# Mutating a minibinder against bacterial S23 ribosomal protein

Target, bacterial S23 ribosomal protein: MEIFGYRKLIAYQKAKEVVKRTYKLLKKFPAEERYAMCDQLRRASLSVTSNIAEGVNRFSIKDKAYFIEIAYGSLMEVSSQFEIAEELEYITTNDRLNMDQLIEETARLLSGLLNSYKPSDSKL

Starting binder: SGLSPEEREDLRTLEELAQMLLEWDVEDILDEVEELDPEKGARARAIYDRMVRLEIEEDEEGLEEMEPEIVELGRMFKVAVAAMQ

Folding the sequences together gives this model.
């Protein structure tokens, strides 16, 4: 039984905030990016939430960890793309710093989940 | 092995909390708790914010100690979600 079932959903809730803010910031991007950077950011941000939700539905710890690792990688892609978006002046420095804080909190939640799945590997 | 009736009910509440966090935007639930009862809304937000902080800090002892409050949060959320439907 998953005593900590709600805890992974806290990460899911934070990831949803990442998605919502991504979509809000994309409105500032130029039309030329619609099918380039905007498409990439939409897919990466949705991948974070999708992979967390997929891991929730898995039975094995190994499968759960696999999906959380993918979510973490997608979150890093979002971070990298918004850093570039600021350098291209599509978003302000304040926009990026606000997103960075949200991404960092989400990343720590995902890392905490991964840590909760791994301790038994070193003790077998 | 055998859980008390109270322990089984608490576990059910925690399972329902997880389901609500999967199905609903937590900010919408928190807003509804506050709309139904401002004092409970403030308390629910404080509990949720502390859960998030302790999770980020990986403070397992702190999370264990606040489990009764997390159960309380689940009860408040259940009332709010029922009202949202």
């Amino acid at each position: 039984m998953e005593i900590f079932g709600y805890r992974k959903l806290i990460a899911y809730q934070k990831a949803k905030e990442v998605v919502k803010r991504t979509y809000k910031l994309l409105k500032k991007f130029p039309a030329e990016e619609r099918y380039a950077m905007c498409d990439q950011l939409r897919r990466a941000s949705l991948s974070v939430t999708s992979n967390i939700a997929e891991g929730v539905n898995r039975f094995s710890i190994k499968d759960k960890a696999y999906f959380i690792e993918i979510a973490y990688g997608s979150l890093m892609e979002v971070s990298s793309q918004f850093e570039i978006a600021e350098e291209l002046e599509y978003i302000t420095t304040n926009d990026r710093l606000n997103m960075d804080q949200l991404i960092e909190e989400t990343a720590r939640l995902l890392s905490g989940l991964l840590n909760s799945y791994k301790p038994s590997d070193s003790k077998l | 092995s055998g859980l008390s009736p109270e322990e089984r009910e608490d576990l059910r509440t925690l399972e329902e909390l997880a389901q609500m966090l999967l199905e609903w935007d937590v900010e919408d639930i928190l807003d509804e708790v506050e709309e139904l009862d401002p004092e409970k809304g403030a308390r629910a937000r404080a509990i949720y914010d502390r859960m998030v902080r302790l999770e980020i800090e990986e403070d397992e002892e702190g999370l264990e100690e606040m489990e009764p409050e997390i159960v309380e949060l689940g009860r408040m959320f259940k009332v709010a979600v029922a009202a949202m439907q």

All structures and outcomes here were computed rather than measured, and may not reflect real binding.

## Step 1: L22S + E60A

Applied to the starting binder, L22S + E60A was predicted to strongly disfavor binding. Binder L22, in helix 1, had rested against target L9 and Y12, while E60, in helix 4, formed a salt bridge with target R7. The variant could not be placed reliably on the target, so the lost hydrophobic surface and the lost charge both remained suspects. Neither mutation was kept.

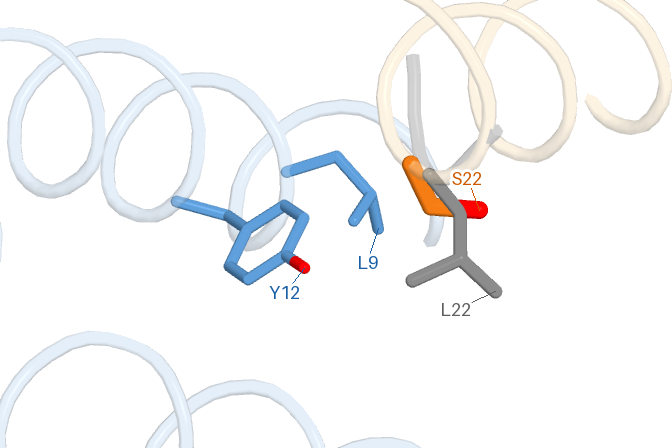
L22S overlaid on the earlier pose, with the old side chain gray, the new one orange, and target L9 and Y12 blue. Each close-up shows one of several predicted models, with close polar atoms joined by dashes; only those that persist from model to model count as bonds in the text.

## Step 2: E55Q + L63D

Against the starting design, the E55Q + L63D variant was expected to bind far more weakly. Binder E55, in helix 3, had packed against target R7 and L109 and paired with the arginine's charge. L63, in helix 4, only grazed that arginine. No trustworthy pose emerged. Neutralizing E55 may have been costly, but so may putting a charge in place of a leucine.

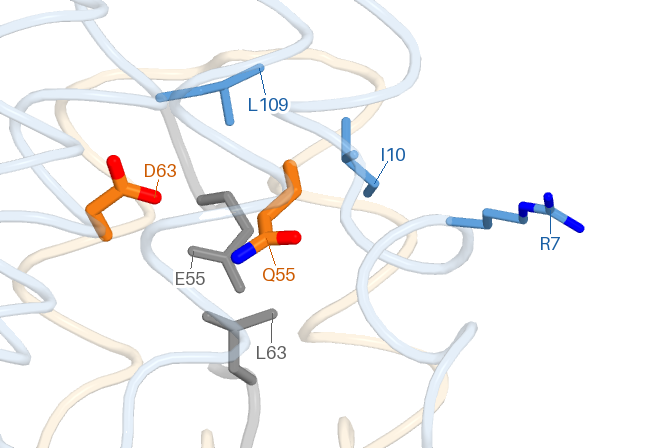
E55Q + L63D beside target R7, I10 and L109.

## Step 3: L17F + V26E

L17F + V26E yielded a much looser predicted binder, with no dependable pose. Binder L17, in helix 1, had contacted target Y6, and V26, in helix 2, held target Q13 through packing and a backbone hydrogen bond. Phenylalanine might have crowded the tyrosine, or the new glutamate might have repelled target E17.

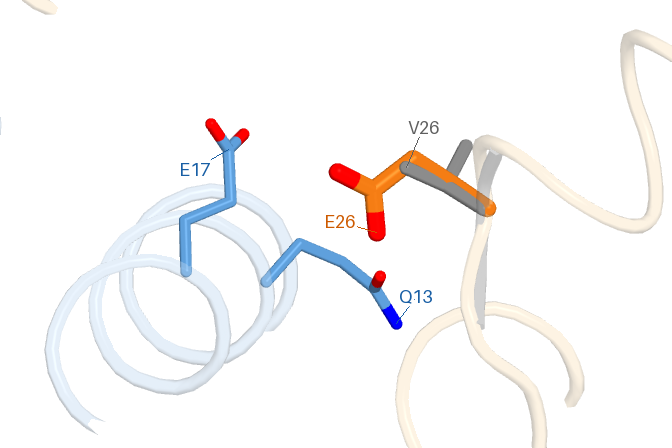
V26E overlaid on the earlier pose, near target Q13 and E17.

## Step 4: D25N + E58D

With D25N + E58D, the binder was modelled as holding the target far more loosely. Both positions sat in binder loops: D25 had formed a salt bridge with target K20, and E58 lay against target G112 and hydrogen-bonded to N115. The variant's placement was uncertain, but even these conservative swaps removed a charge and shortened a side chain's reach.

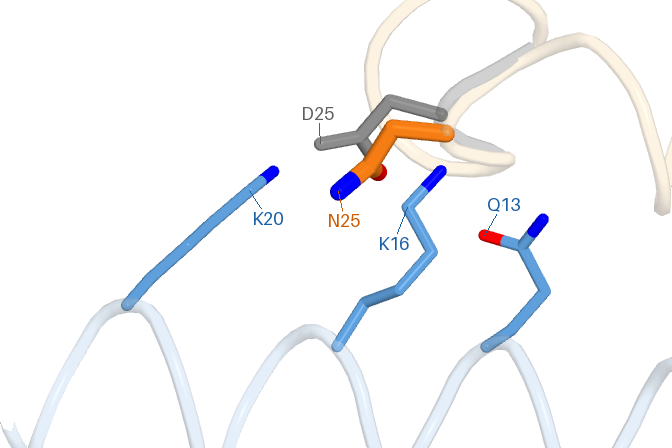
D25N on the earlier pose, near target Q13, K16 and K20.

## Step 5: D25Q + E60Y

Applied to the starting design, D25Q + E60Y sharply disfavored predicted binding and left the pose unresolved. The two binder acids had paired with target K20 and R7, respectively. Glutamine and tyrosine can hydrogen-bond, but they probably made poor substitutes for negative charges facing those basic residues.

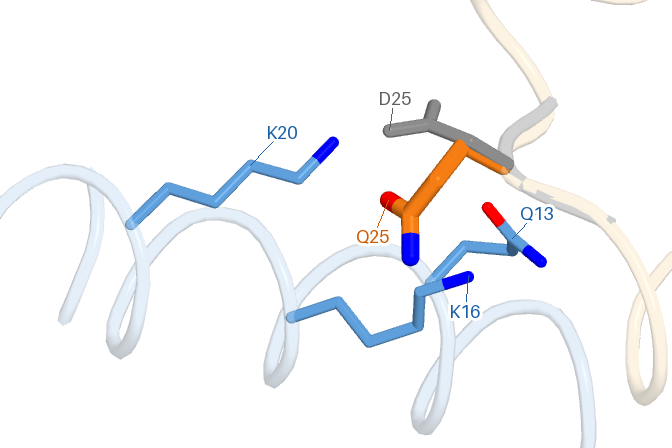
D25Q on the earlier pose, with target Q13, K16 and K20.

## Step 6: V52A + E58P

Compared with the start, the V52A + E58P variant was predicted to bind much more weakly. Binder V52, in helix 3, had covered target I10, and alanine offered less surface for that. Proline could not reproduce the hydrogen bond from E58 to target N115 and may have distorted the loop. Without a credible pose, both explanations stayed tentative.

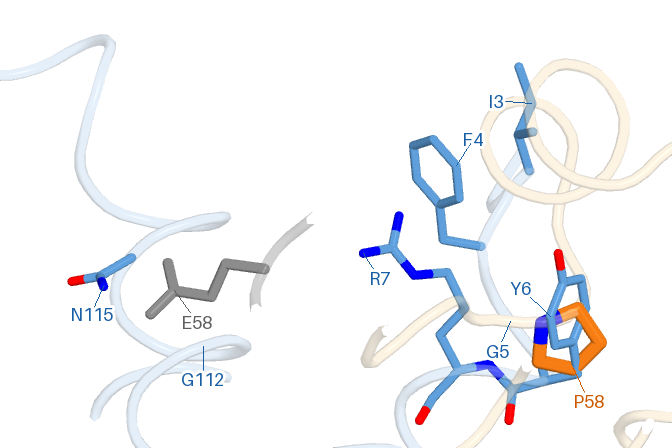
E58P on the earlier pose, with target residues including R7, G112 and N115.

## Step 7: D25I + I56V

D25I + I56V gave a far looser binder in the prediction, and no settled placement. Isoleucine removed the charge facing target K20. Valine trimmed binder I56, which had reached from helix 3 to target E105, R108 and L109. This was another neutral replacement of D25 to fare badly, though none was tested alone.

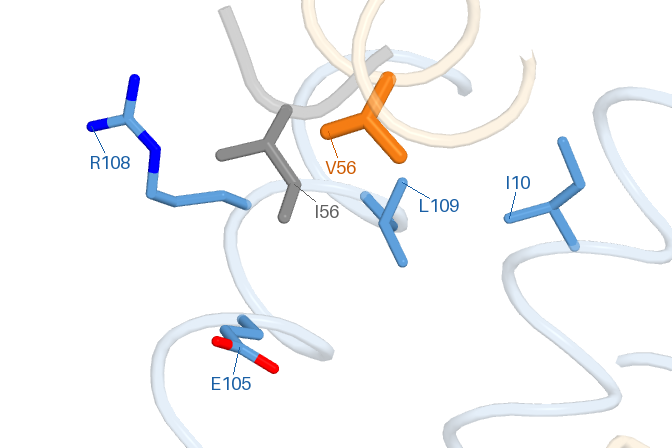
I56V on the earlier pose, near target I10, E105, R108 and L109.

## Step 8: A18Y + E60Y

With A18Y + E60Y, computed binding was much looser and the pose unreliable. Binder A18, in helix 1, had fitted against target G5 and Y6, where a tyrosine plausibly lacked room. However, E60Y also removed a salt bridge partner of target R7, so crowding could not be singled out.

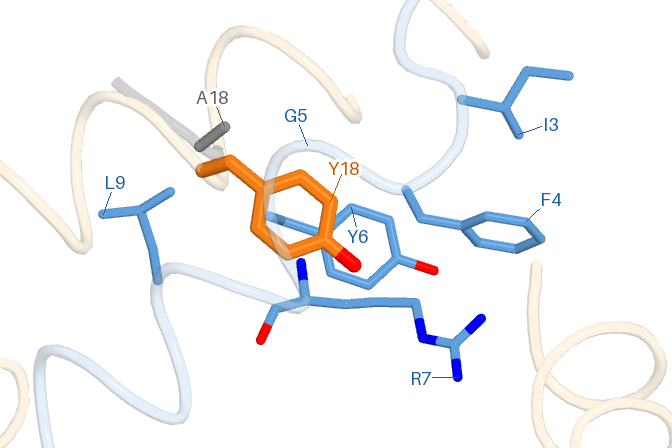
A18Y on the earlier pose, with target residues including G5, Y6 and L9.

## Step 9: E55D + E58I

On the starting binder, E55D + E58I was expected to heavily disfavor binding. No convincing complex formed. Aspartate kept the charge at binder position 55 but may have fallen short of target R7, while the isoleucine side chain could not hydrogen-bond to target N115.

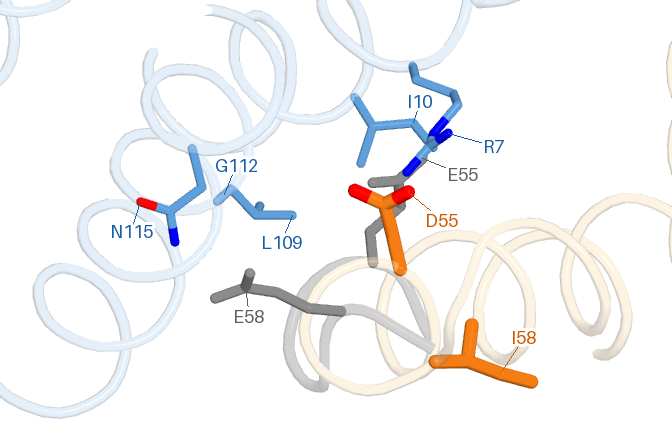
E55D + E58I on the earlier pose, near target R7, L109, G112 and N115.

## Step 10: E55K + E58Q

Versus the start, still the best design so far, E55K + E58Q was modelled as binding far more weakly. The pose was again uncertain. Lysine put a positive charge where the binder had paired with target R7, making repulsion a likely cause, although E58Q removed an acid too.

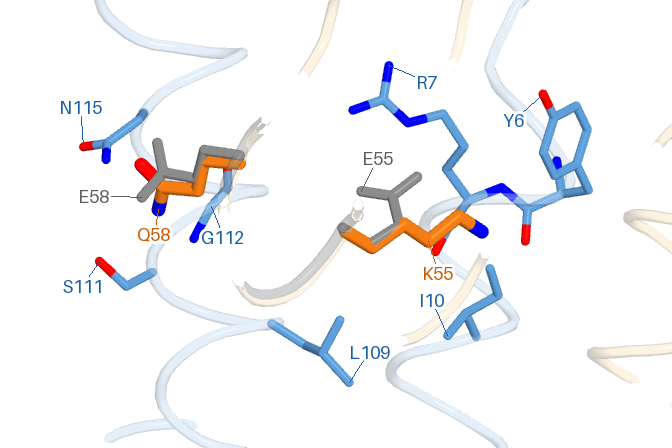
E55K + E58Q on the earlier pose, near target R7, L109, G112 and N115.

## Step 11: Y48W + M51L

Y48W + M51L yielded a much tighter predicted binder, which became the best design so far. In binder helix 3, Y48 had only brushed target I10 and Q13, whereas W48 packed against both. L51 kept methionine's contacts with target Y6 and I10. Elsewhere, binder E55 gained contact with target I10, and E58 eased away from target G112.

The larger indole probably filled space that tyrosine had left open. Leucine may also have helped by offering similar packing with less flexibility, so the credit belonged to the pair.

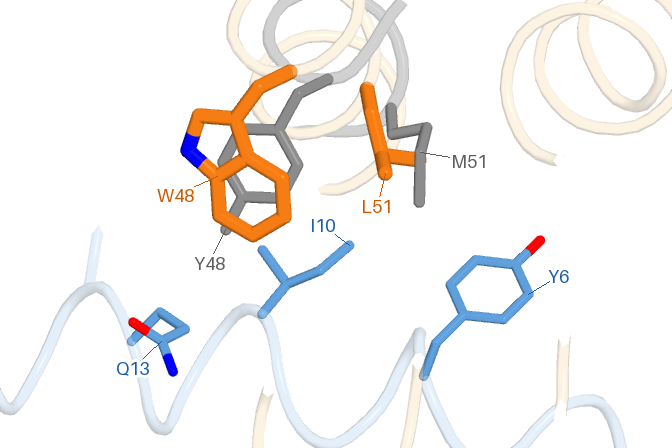
Y48W + M51L beside target Y6, I10 and Q13.

## Step 12: L11A + T13V

With L11A + T13V added, the binder was predicted to bind about as well as the best design so far, and the pair was not kept. In helix 1, alanine gave up the contact between L11 and target F4, while position 13 had no consistent target contact before or after. That particular F4 contact therefore seemed dispensable.

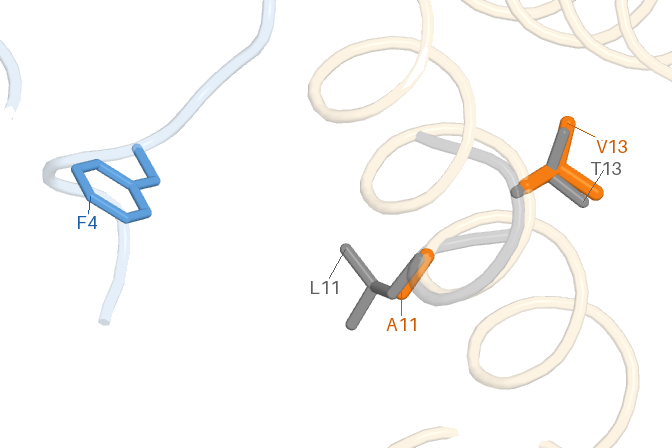
L11A + T13V, shown with target F4.

## Step 13: L21F + L63Q

Applied to the best design so far, L21F + L63Q disfavored modelled binding and was dropped. Binder L21, in helix 1, had nestled against target Y6, L9 and Q13. Phenylalanine kept the first two contacts and the backbone hydrogen bond to Q13, but stopped packing against that glutamine. Binder Q63 gained packing and a hydrogen bond with target R7. A poorer fit of the flat ring may have outweighed that gain, or L63 may have been supporting the binder's fold.

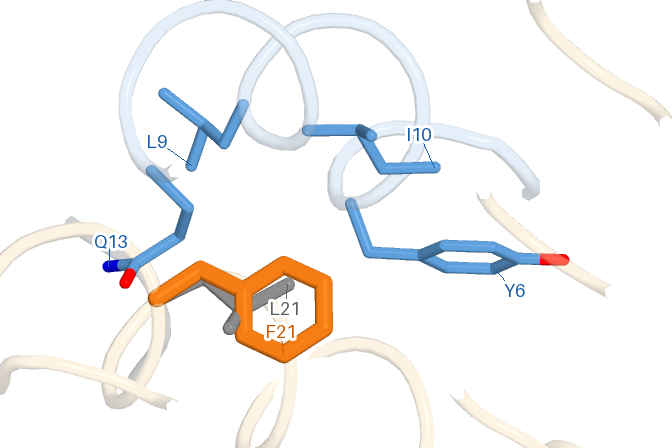
L21F among target Y6, L9, I10 and Q13.

## Step 14: W48F + E67F

Next to the best design so far, the W48F + E67F variant was expected to bind more weakly, and it was set aside. Binder F48 still reached target I10 but lost Q13, consistent with tryptophan's size being useful. In helix 4, E67 had skimmed target F4, and its replacement found no lasting contact. A backbone hydrogen bond from binder I56 to target R108 returned, apparently without compensating.

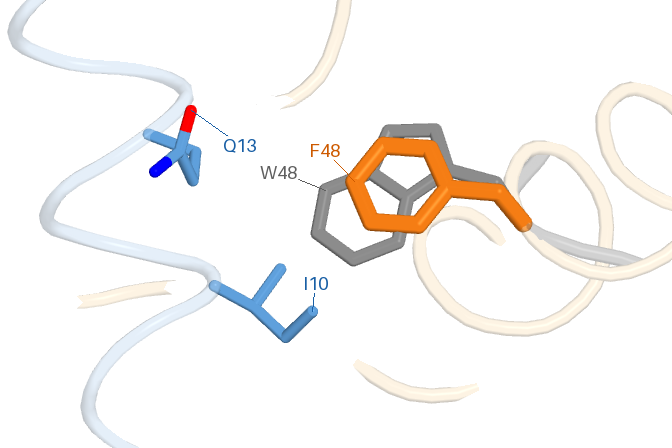
W48F beside target I10 and Q13.

## Step 15: L14M + V26Q

L14M + V26Q produced a looser computed binder and was discarded. Binder L14, in helix 1, had touched target F4 and Y6, but methionine retained only Y6. Binder Q26 preserved valine's interactions with target Q13 and added a hydrogen bond to E17. An exposed hydrogen bond competes with water, so it may have been worth less than the lost packing.

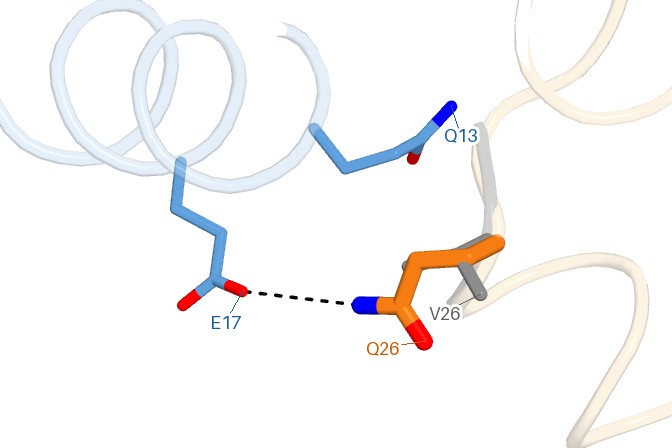
V26Q beside target Q13 and E17.

## Step 16: L22W + E27L

With L22W + E27L, the binder was predicted to hold the target more tightly, and both mutations were carried forward. Binder L22 had by then been packing only against target L9, whereas W22 spanned L9, Y12 and A53. In helix 2, binder E27 had sat close to the like-charged target E17, and leucine packed against that residue instead. Binder D28 also gained a salt bridge with target K20. Broader hydrophobic coverage and relief of repulsion could each have contributed.

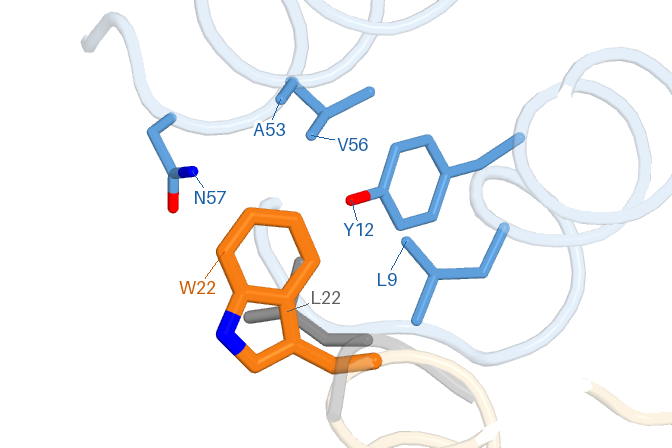
L22W among target L9, Y12, A53, V56 and N57.

## Step 17: D28E + E58K

Applied to the new best design so far, D28E + E58K was roughly neutral for predicted binding and was not kept. In binder helix 2, E28 lost the salt bridge that D28 had made with target K20. E58 by then hardly reached target G112 and N115, and lysine settled against G112. Either both positions were tolerant, or a loss and a gain cancelled.

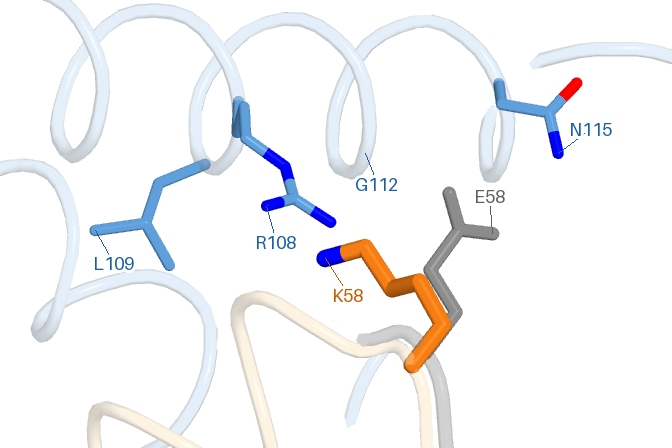
E58K near target R108, L109, G112 and N115.

## Step 18: E55K + E58K

Against the best design so far, the E55K + E58K variant was modelled as binding far more weakly, with no reliable pose. Binder E55 had packed against target R7, I10 and L109 while forming its salt bridge with R7. Since E58K had been tolerated alongside D28E, the charge reversal at position 55 was the likelier cause.

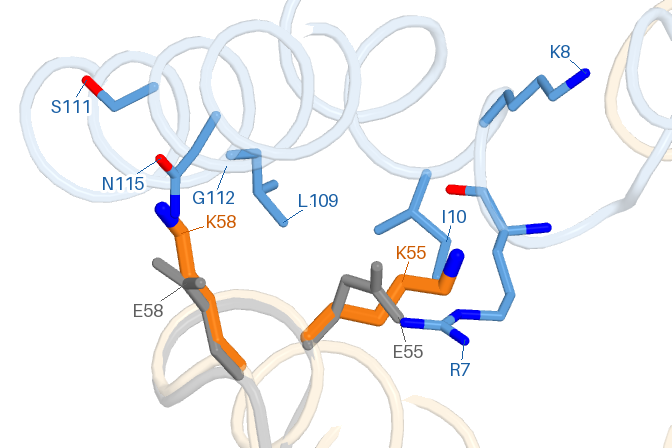
E55K + E58K on the earlier pose, near target R7, I10, L109 and G112.

## The final design and what the target wants

The best design overall came from step 16. It carried L22W + E27L + Y48W + M51L, had a confidently modelled interface, and was predicted to bind far better than the start.

Final binder: SGLSPEEREDLRTLEELAQMLWEWDVLDILDEVEELDPEKGARARAIWDRLVRLEIEEDEEGLEEMEPEIVELGRMFKVAVAAMQ

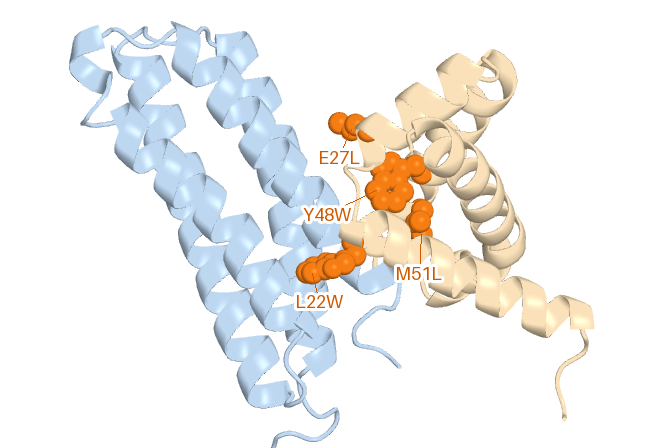
The final complex, with the target pale blue, the binder pale orange, and side chains that differ from the start as orange spheres.

The predictions favored a hydrophobic binder face over target Y6, L9 and I10, built from L14, L17, a small A18, L21, L51 and I70. Tryptophans suited binder position 48, spanning target I10 and Q13, and position 22, reaching target Y12 and A53. Binder L21, W24 and V26 supplied backbone hydrogen bonds to target Q13, while I56 covered target E105, R108 and L109.

Around that face, the predictions favored complementary chemistry: binder E55 and E60 toward target R7, D25 toward target K16 and K20, and an uncharged L27 against target E17. Binder positions 11, 13, 28 and 58 looked more forgiving in the later designs.

The changes to avoid were neutralizing the acids at binder positions 25, 55 and 60, shortening or reversing E55, placing an acid near target E17, shrinking W48, and putting aromatic rings at 17, 18 or 21. Because mutations always came in pairs, each of these single-position preferences remained an inference.